The target is a DUF4258 domain-containing protein from Candidatus Gottesmanbacteria, possibly a single domain of the full protein.

Target sequence: MMKIRYTKHAALEKLAILEQHNFVVTRRQIREIIFRPDHQEPGKHPFQFIASKQVDERHILRVVYRKDDDIIIVITFYPAEIGRYY

The binder is an antibody Fv with a heavy chain (HC) and a light chain (LC).

Starting design: VH: EVQLLESGGGVVQPGGSLRLSCAASGFTLSNINMNWVRQAPGRGLEWVSAIAGGISYTYYADSVKGRFTISRDNSKNTLYLQMNSLRAEDTAVYYCAKLAGPSGSRGKINYEAYWGQGTLVTVSS VL: DIVMTQSPLSLPVTPGEPASISCRSSQSLVDSEGNTRLDWYLQKPGQSPQLLIYLVSNRASGVPDRFSGSGSGTDFTLKISRVEAEDVGVYYCMQDFLLPITFGQGTRLEIK

Modelled complex:
Amino acid sequence: MMKIRYTKHAALEKLAILEQHNFVVTRRQIREIIFRPDHQEPGKHPFQFIASKQVDERHILRVVYRKDDDIIIVITFYPAEIGRYY
Amino acid sequence: EVQLLESGGGVVQPGGSLRLSCAASGFTLSNINMNWVRQAPGRGLEWVSAIAGGISYTYYADSVKGRFTISRDNSKNTLYLQMNSLRAEDTAVYYCAKLAGPSGSRGKINYEAYWGQGTLVTVSS
Amino acid sequence: DIVMTQSPLSLPVTPGEPASISCRSSQSLVDSEGNTRLDWYLQKPGQSPQLLIYLVSNRASGVPDRFSGSGSGTDFTLKISRVEAEDVGVYYCMQDFLLPITFGQGTRLEIK
């Protein structure tokens, strides 16, 4: 099973900011989105991907990550309205 | 000991096809980002194609898009490059490679790179 | 595409003397984690390329400490403090910050 690591921004700052606005995102949810996305597309950098999954009636959560061989690095994530990207 | 061994090179006419193989030993390809890099005679290195580990997402240089297809067979621990509609400018030694990146070894994380010995593709009339 | 420009392209060196190879990228190679995505490879005569330096300044396993890398942003340097006969070959810088992955033209190091 691939190891998942988080950038400082993703782990410490992004999770905290979303929690302050009552939008709770868990590490387990991020993992689920990465391994079982509703949609996945390449990012702009080599081996970077954006995985998206519906998380409530109006929103998807998009997770930006990079594959460094057998390590996955979560760079950032953000909610969006259903239909905005796919 | 890690080895990458390319095969399938040869001489082919323009418009022809070849399939290159790269057999890996000493490590498992399935979760590793793998690349094809070529070198025309007397020239520098040119990246051709890559396949992401695990997800099998593929990438191509503009010069080969639509003509080349990279793939991986995890049960054979082998990387492939299907080359169609070959042109004279595709003449090169083709290397399969794991470019520099973290190792999956337990304990210490080391950056490692592996290259095969290369296989020559010659496209001429 | 990110253009990688090396200088000099040919570098004759007297054994025991230092050597310095420049590599410039057409744009910054710094990623969102603060890593600079610049590696150096050596291709010895008749051999496949081998990794020398990764992420600007880190020596790959087994690479002698006479090899060092430095630089930031768009300007990078590979130095060999005392050139030995086994150092002959073509040196390439490479970026994997953006697709396509690109290499410098190569610097051929030769013994005078």

Numbering is sequential along each chain, and residues without an HC or LC prefix belong to the target. None of these antibodies has been made or assayed, so all structures and binding effects are predictions.

The site spans several strands and their connecting loops. In the starting model, CDR-H2 covers the aromatic pair F47 and F49, while CDR-H1 and CDR-H3 meet the K67–D70 turn, where HC K98 pairs with D69. CDR-L1 reaches R66, and CDR-L3 rests against H45 and P46.

## Design 1: HC N31→K

In CDR-H1, HC N31→K is computed to be neutral. The asparagine lies against M2, whereas the lysine only grazes M1, M2, D69 and D70, and LC E33 loses contact with I73. Despite the nearby acids, no salt bridge forms, which may be why the charge brings no benefit. The starting design remains the current lead.

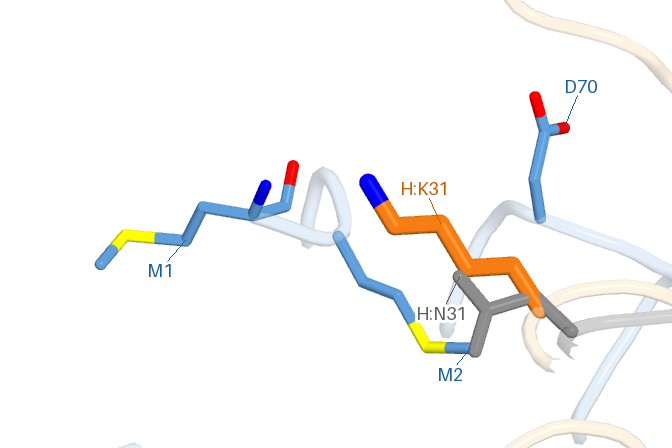
HC N31→K beside target M1, M2 and D70, with the old side chain in gray, the new one in orange and target residues in blue. Here and below, any dashes link polar atoms that lie close in one sampled model; a bond that most other predictions lack is treated as absent in the text.

## Design 2: HC N110→R

The CDR-H3 substitution HC N110→R is computed to be favorable and becomes the current lead. Neither side chain holds a steady contact with the target, although HC Y59 gains a hydrogen bond to the F47 backbone. The benefit may be indirect, through loop conformation or overall charge.

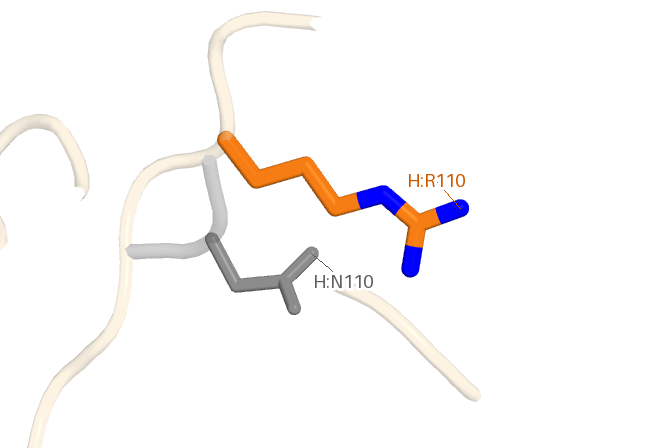
HC N110→R, with no target residue close enough to draw.

## Design 3: HC Y57→D

A strongly unfavorable result is computed for HC Y57→D in CDR-H2, and it is discarded. The tyrosine packs against P42 and F49; with aspartate, the antibody can no longer be placed reliably on the target. A short, charged side chain is probably a poor replacement for a broad ring over this nonpolar patch.

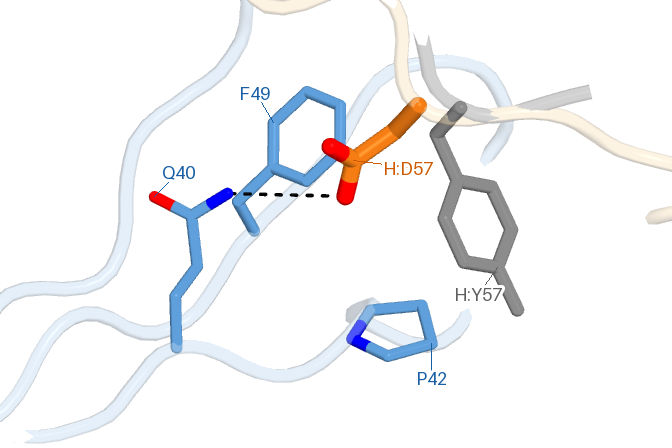
HC Y57→D with target Q40, P42 and F49.

## Design 4: HC I32→Y

HC I32→Y, in CDR-H1, makes no appreciable computed difference and is not kept. Isoleucine touches D69, while tyrosine also reaches D70 and hydrogen-bonds to it. HC P102 gains a backbone hydrogen bond with D70 too, but HC N31 comes away from M2. These changes may offset one another.

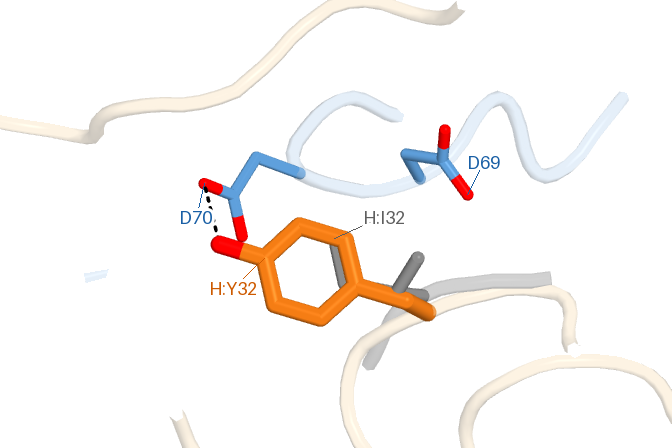
HC I32→Y next to target D69 and D70.

## Design 5: HC I32→E

At the same position, HC I32→E is computed to be unfavorable, so the current lead stands. Isoleucine's packing on D69 gives way to a carboxylate close to both D69 and D70. Repulsion between like charges is the likely cost.

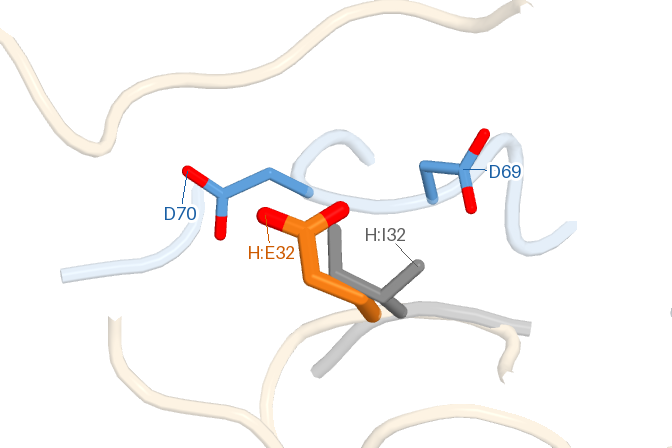
HC I32→E near target D69 and D70.

## Design 6: HC I32→M

HC I32→M is computed to be favorable and joins HC N110→R in the current lead. Methionine keeps the contact with D69 and extends it to D70 without adding charge. Tyrosine reaches both residues too, so reach alone cannot explain the gain. A flexible, unbranched chain may simply fit the turn more easily.

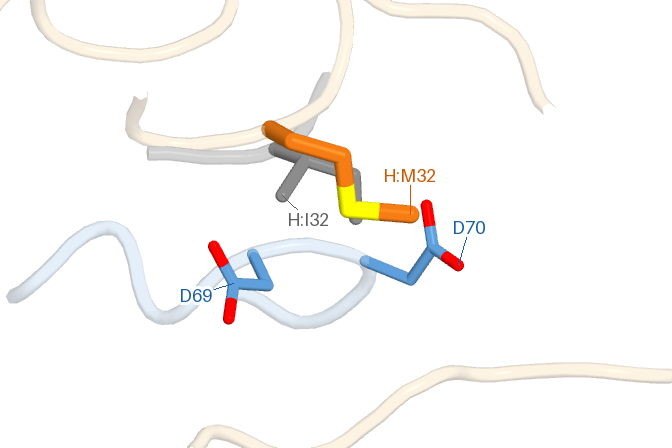
HC I32→M alongside target D69 and D70.

## Design 7: HC R106→D

Reversing a CDR-H3 charge with HC R106→D is computed to be unfavorable, and the arginine stays. Neither residue steadily touches the target, so direct contacts offer no explanation. Longer-range repulsion from the acidic D68–D70 stretch is one possibility, and a change in loop shape is another.

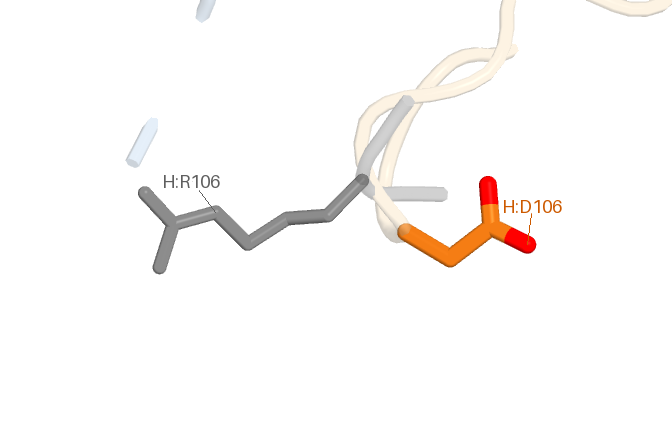
HC R106→D, with the target too distant to be drawn.

## Design 8: LC N35→Y

For LC N35→Y in CDR-L1, the computed effect is unfavorable, leaving the current lead unchanged. The position makes no lasting target contact before or after. Elsewhere, LC E33 loses I73, HC N31 trades its backbone hydrogen bond to K67 for one with D70, and HC G53 picks up a bond to K67. The bulky ring may shift how the antibody sits, though the cause of the loss is unclear.

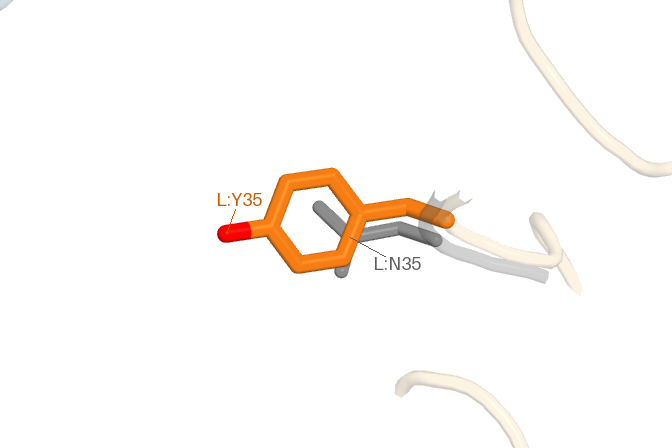
LC N35→Y, with no target residue in drawing range.

## Design 9: HC I55→V

Shortening a CDR-H2 side chain with HC I55→V is computed to be unfavorable and is not adopted. Isoleucine spans F49 and Y65, but valine reaches only F49. The extra carbon appears to matter because it lets one nonpolar side chain cover both rings.

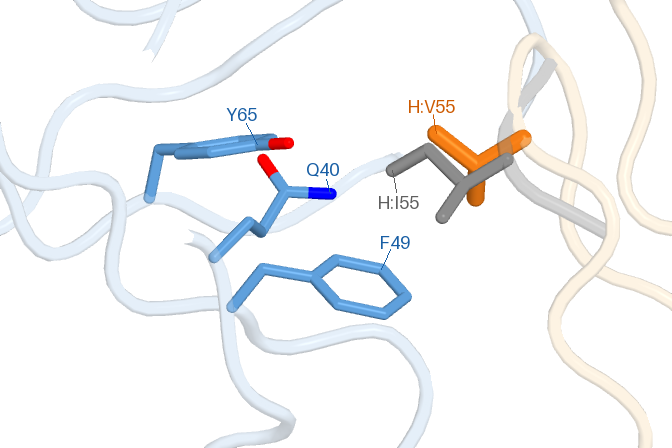
HC I55→V with target Q40, F49 and Y65.

## Design 10: HC G101→R

HC G101→R in CDR-H3 is computed to be unfavorable, so glycine is retained. Glycine just brushes D69, whereas arginine lies against D68 and D69 and forms a salt bridge with D68. HC N31 gains contact with D70 but loses its backbone hydrogen bond to K67, HC P102 leaves I71, and LC E33 leaves I73. Accommodating the large side chain seems to cost more than the ion pair returns.

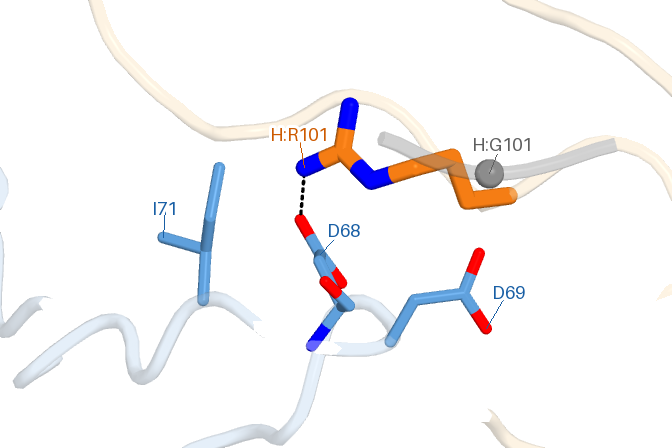
HC G101→R among target D68, D69 and I71.

## Design 11: HC I55→K

The computed outcome of HC I55→K is unfavorable, and isoleucine remains in the current lead. Lysine keeps F49 and adds packing and a hydrogen bond with Q40, but it gives up Y65. Valine loses that same contact, which suggests that covering Y65 is worth more than a new polar partner.

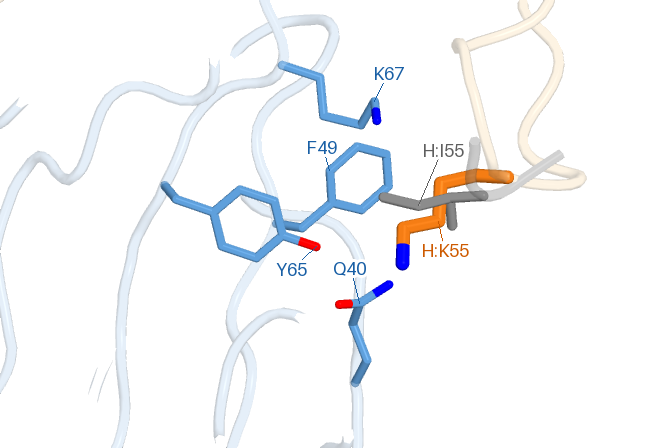
HC I55→K with target Q40, F49, Y65 and K67.

## Design 12: HC L99→V

HC L99→V in CDR-H3 is computed to be neutral and is set aside. Both side chains make only glancing contact with D69, so probably little depends on the difference between them. In CDR-L1, LC S32 gains I75 and LC R37 forms a salt bridge with D68, while LC E33 loses T7, with no net benefit.

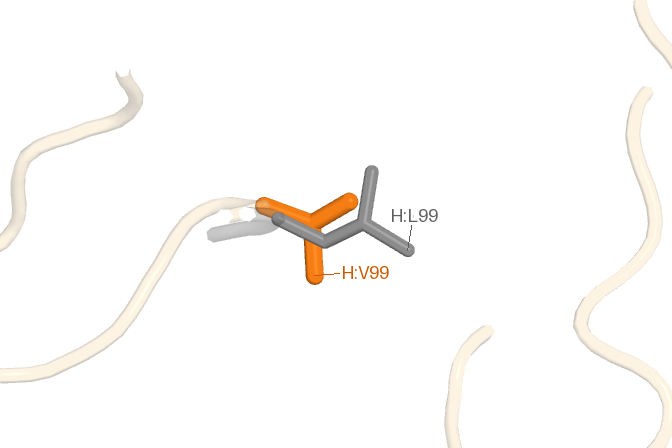
HC L99→V, with no target residue near enough to show.

## Design 13: HC G104→P

Placing proline in CDR-H3 with HC G104→P is computed to be unfavorable, and the current lead holds. The glycine backbone hydrogen-bonds to D70, whereas proline scarcely touches that residue. Proline has no amide hydrogen and restricts backbone angles, either of which could account for the lost bond.

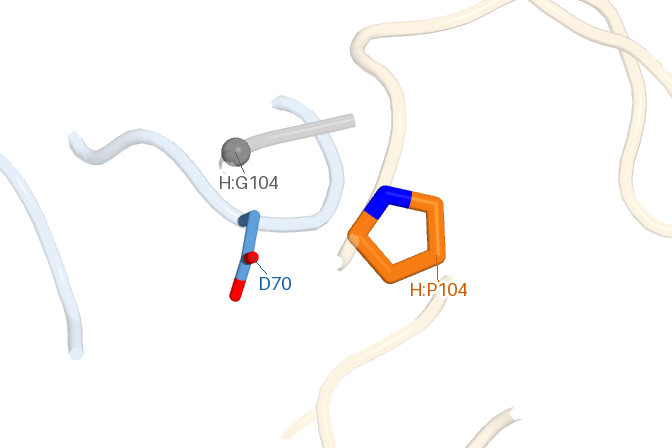
HC G104→P near target D70, with the old binder superimposed on the new pose.

## Design 14: LC F97→T

Little computed change follows from LC F97→T in CDR-L3, and it is not carried forward. Phenylalanine rests on H45, while threonine only skims P46. The ring's contact therefore seems to contribute little, perhaps because LC L98 also lies against H45.

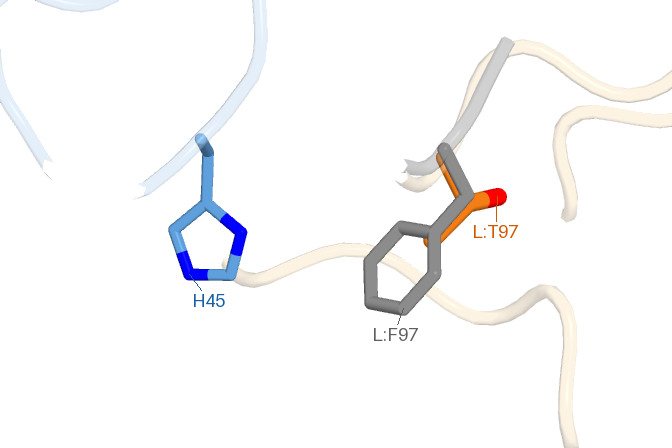
LC F97→T beside target H45.

## Design 15: HC N33→Y

In CDR-H1, HC N33→Y is computed to be strongly unfavorable and is rejected. Asparagine packs on F47, hydrogen-bonds to the K67 backbone and uses its own backbone to bond with D69. With tyrosine, no dependable binding pose emerges. The ring probably cannot fit this close-set junction or reproduce the amide's hydrogen bonding.

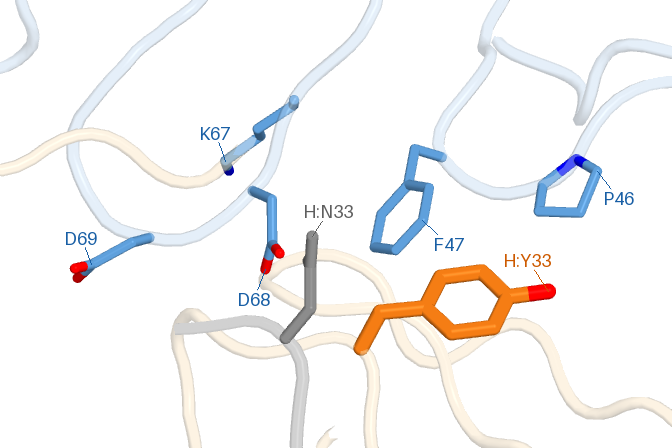
HC N33→Y with target P46, F47, K67, D68 and D69.

## Design 16: HC G104→I

HC G104→I is computed to be favorable and enters the current lead. Unlike proline, isoleucine preserves the backbone hydrogen bond to D70, and it adds packing against K3 and D70. CDR-L1 gains the I75 and D68 contacts and loses T7, just as in the neutral HC L99→V design. That makes the new local packing the likelier source of the gain.

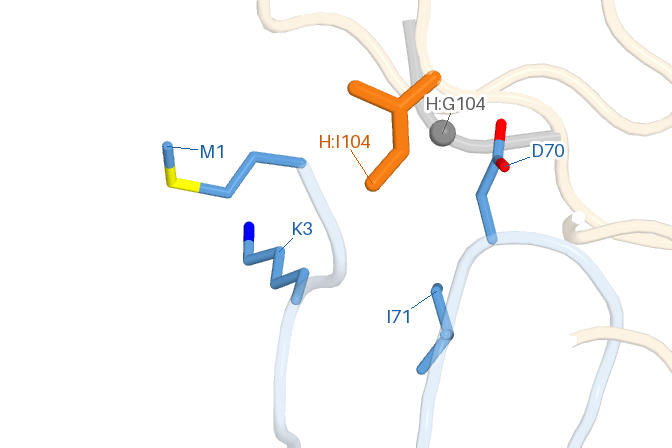
HC G104→I with target M1, K3, D70 and I71.

## What the target wants

The best design overall is HC I32→M/G104→I/N110→R. It is computed to be much more favorable than the start, with a confidently modelled interface.

Final design: VH: EVQLLESGGGVVQPGGSLRLSCAASGFTLSNMNMNWVRQAPGRGLEWVSAIAGGISYTYYADSVKGRFTISRDNSKNTLYLQMNSLRAEDTAVYYCAKLAGPSISRGKIRYEAYWGQGTLVTVSS VL: DIVMTQSPLSLPVTPGEPASISCRSSQSLVDSEGNTRLDWYLQKPGQSPQLLIYLVSNRASGVPDRFSGSGSGTDFTLKISRVEAEDVGVYYCMQDFLLPITFGQGTRLEIK

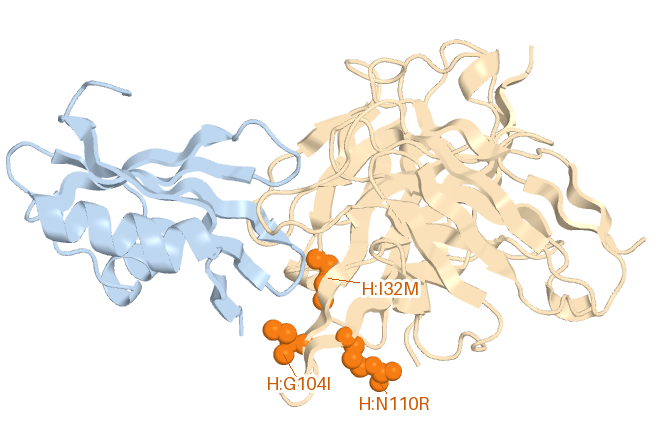
The final complex, with the target in pale blue, the binder in pale orange and the substituted side chains as orange spheres.

The predictions favor nonpolar coverage of the target's aromatic patch, with a ring at HC Y57 over P42 and F49, and HC I55 spanning F49 and Y65. Between F47 and the K67–D70 turn, they favor the compact amide of HC N33. The largest predicted losses come from replacing HC Y57 or HC N33.

Around the acidic turn, the preference is for uncharged packing that preserves backbone hydrogen bonds, as HC M32 and HC I104 provide, with HC G101 left small. Arginine is favored at HC positions 106 and 110, although neither steadily touches the target. The final model also pairs HC K98 with D69, LC D31 with R66, and LC E33 with R5 and R66, but no substitution probes these residues. LC F97 appears more tolerant of change.

The predictions argue against acids at HC 32, 57 or 106, proline at HC 104, tyrosine at HC 33 or LC 35, and loss of the Y65 contact. They also caution against adding a salt bridge or hydrogen bond at the expense of existing packing.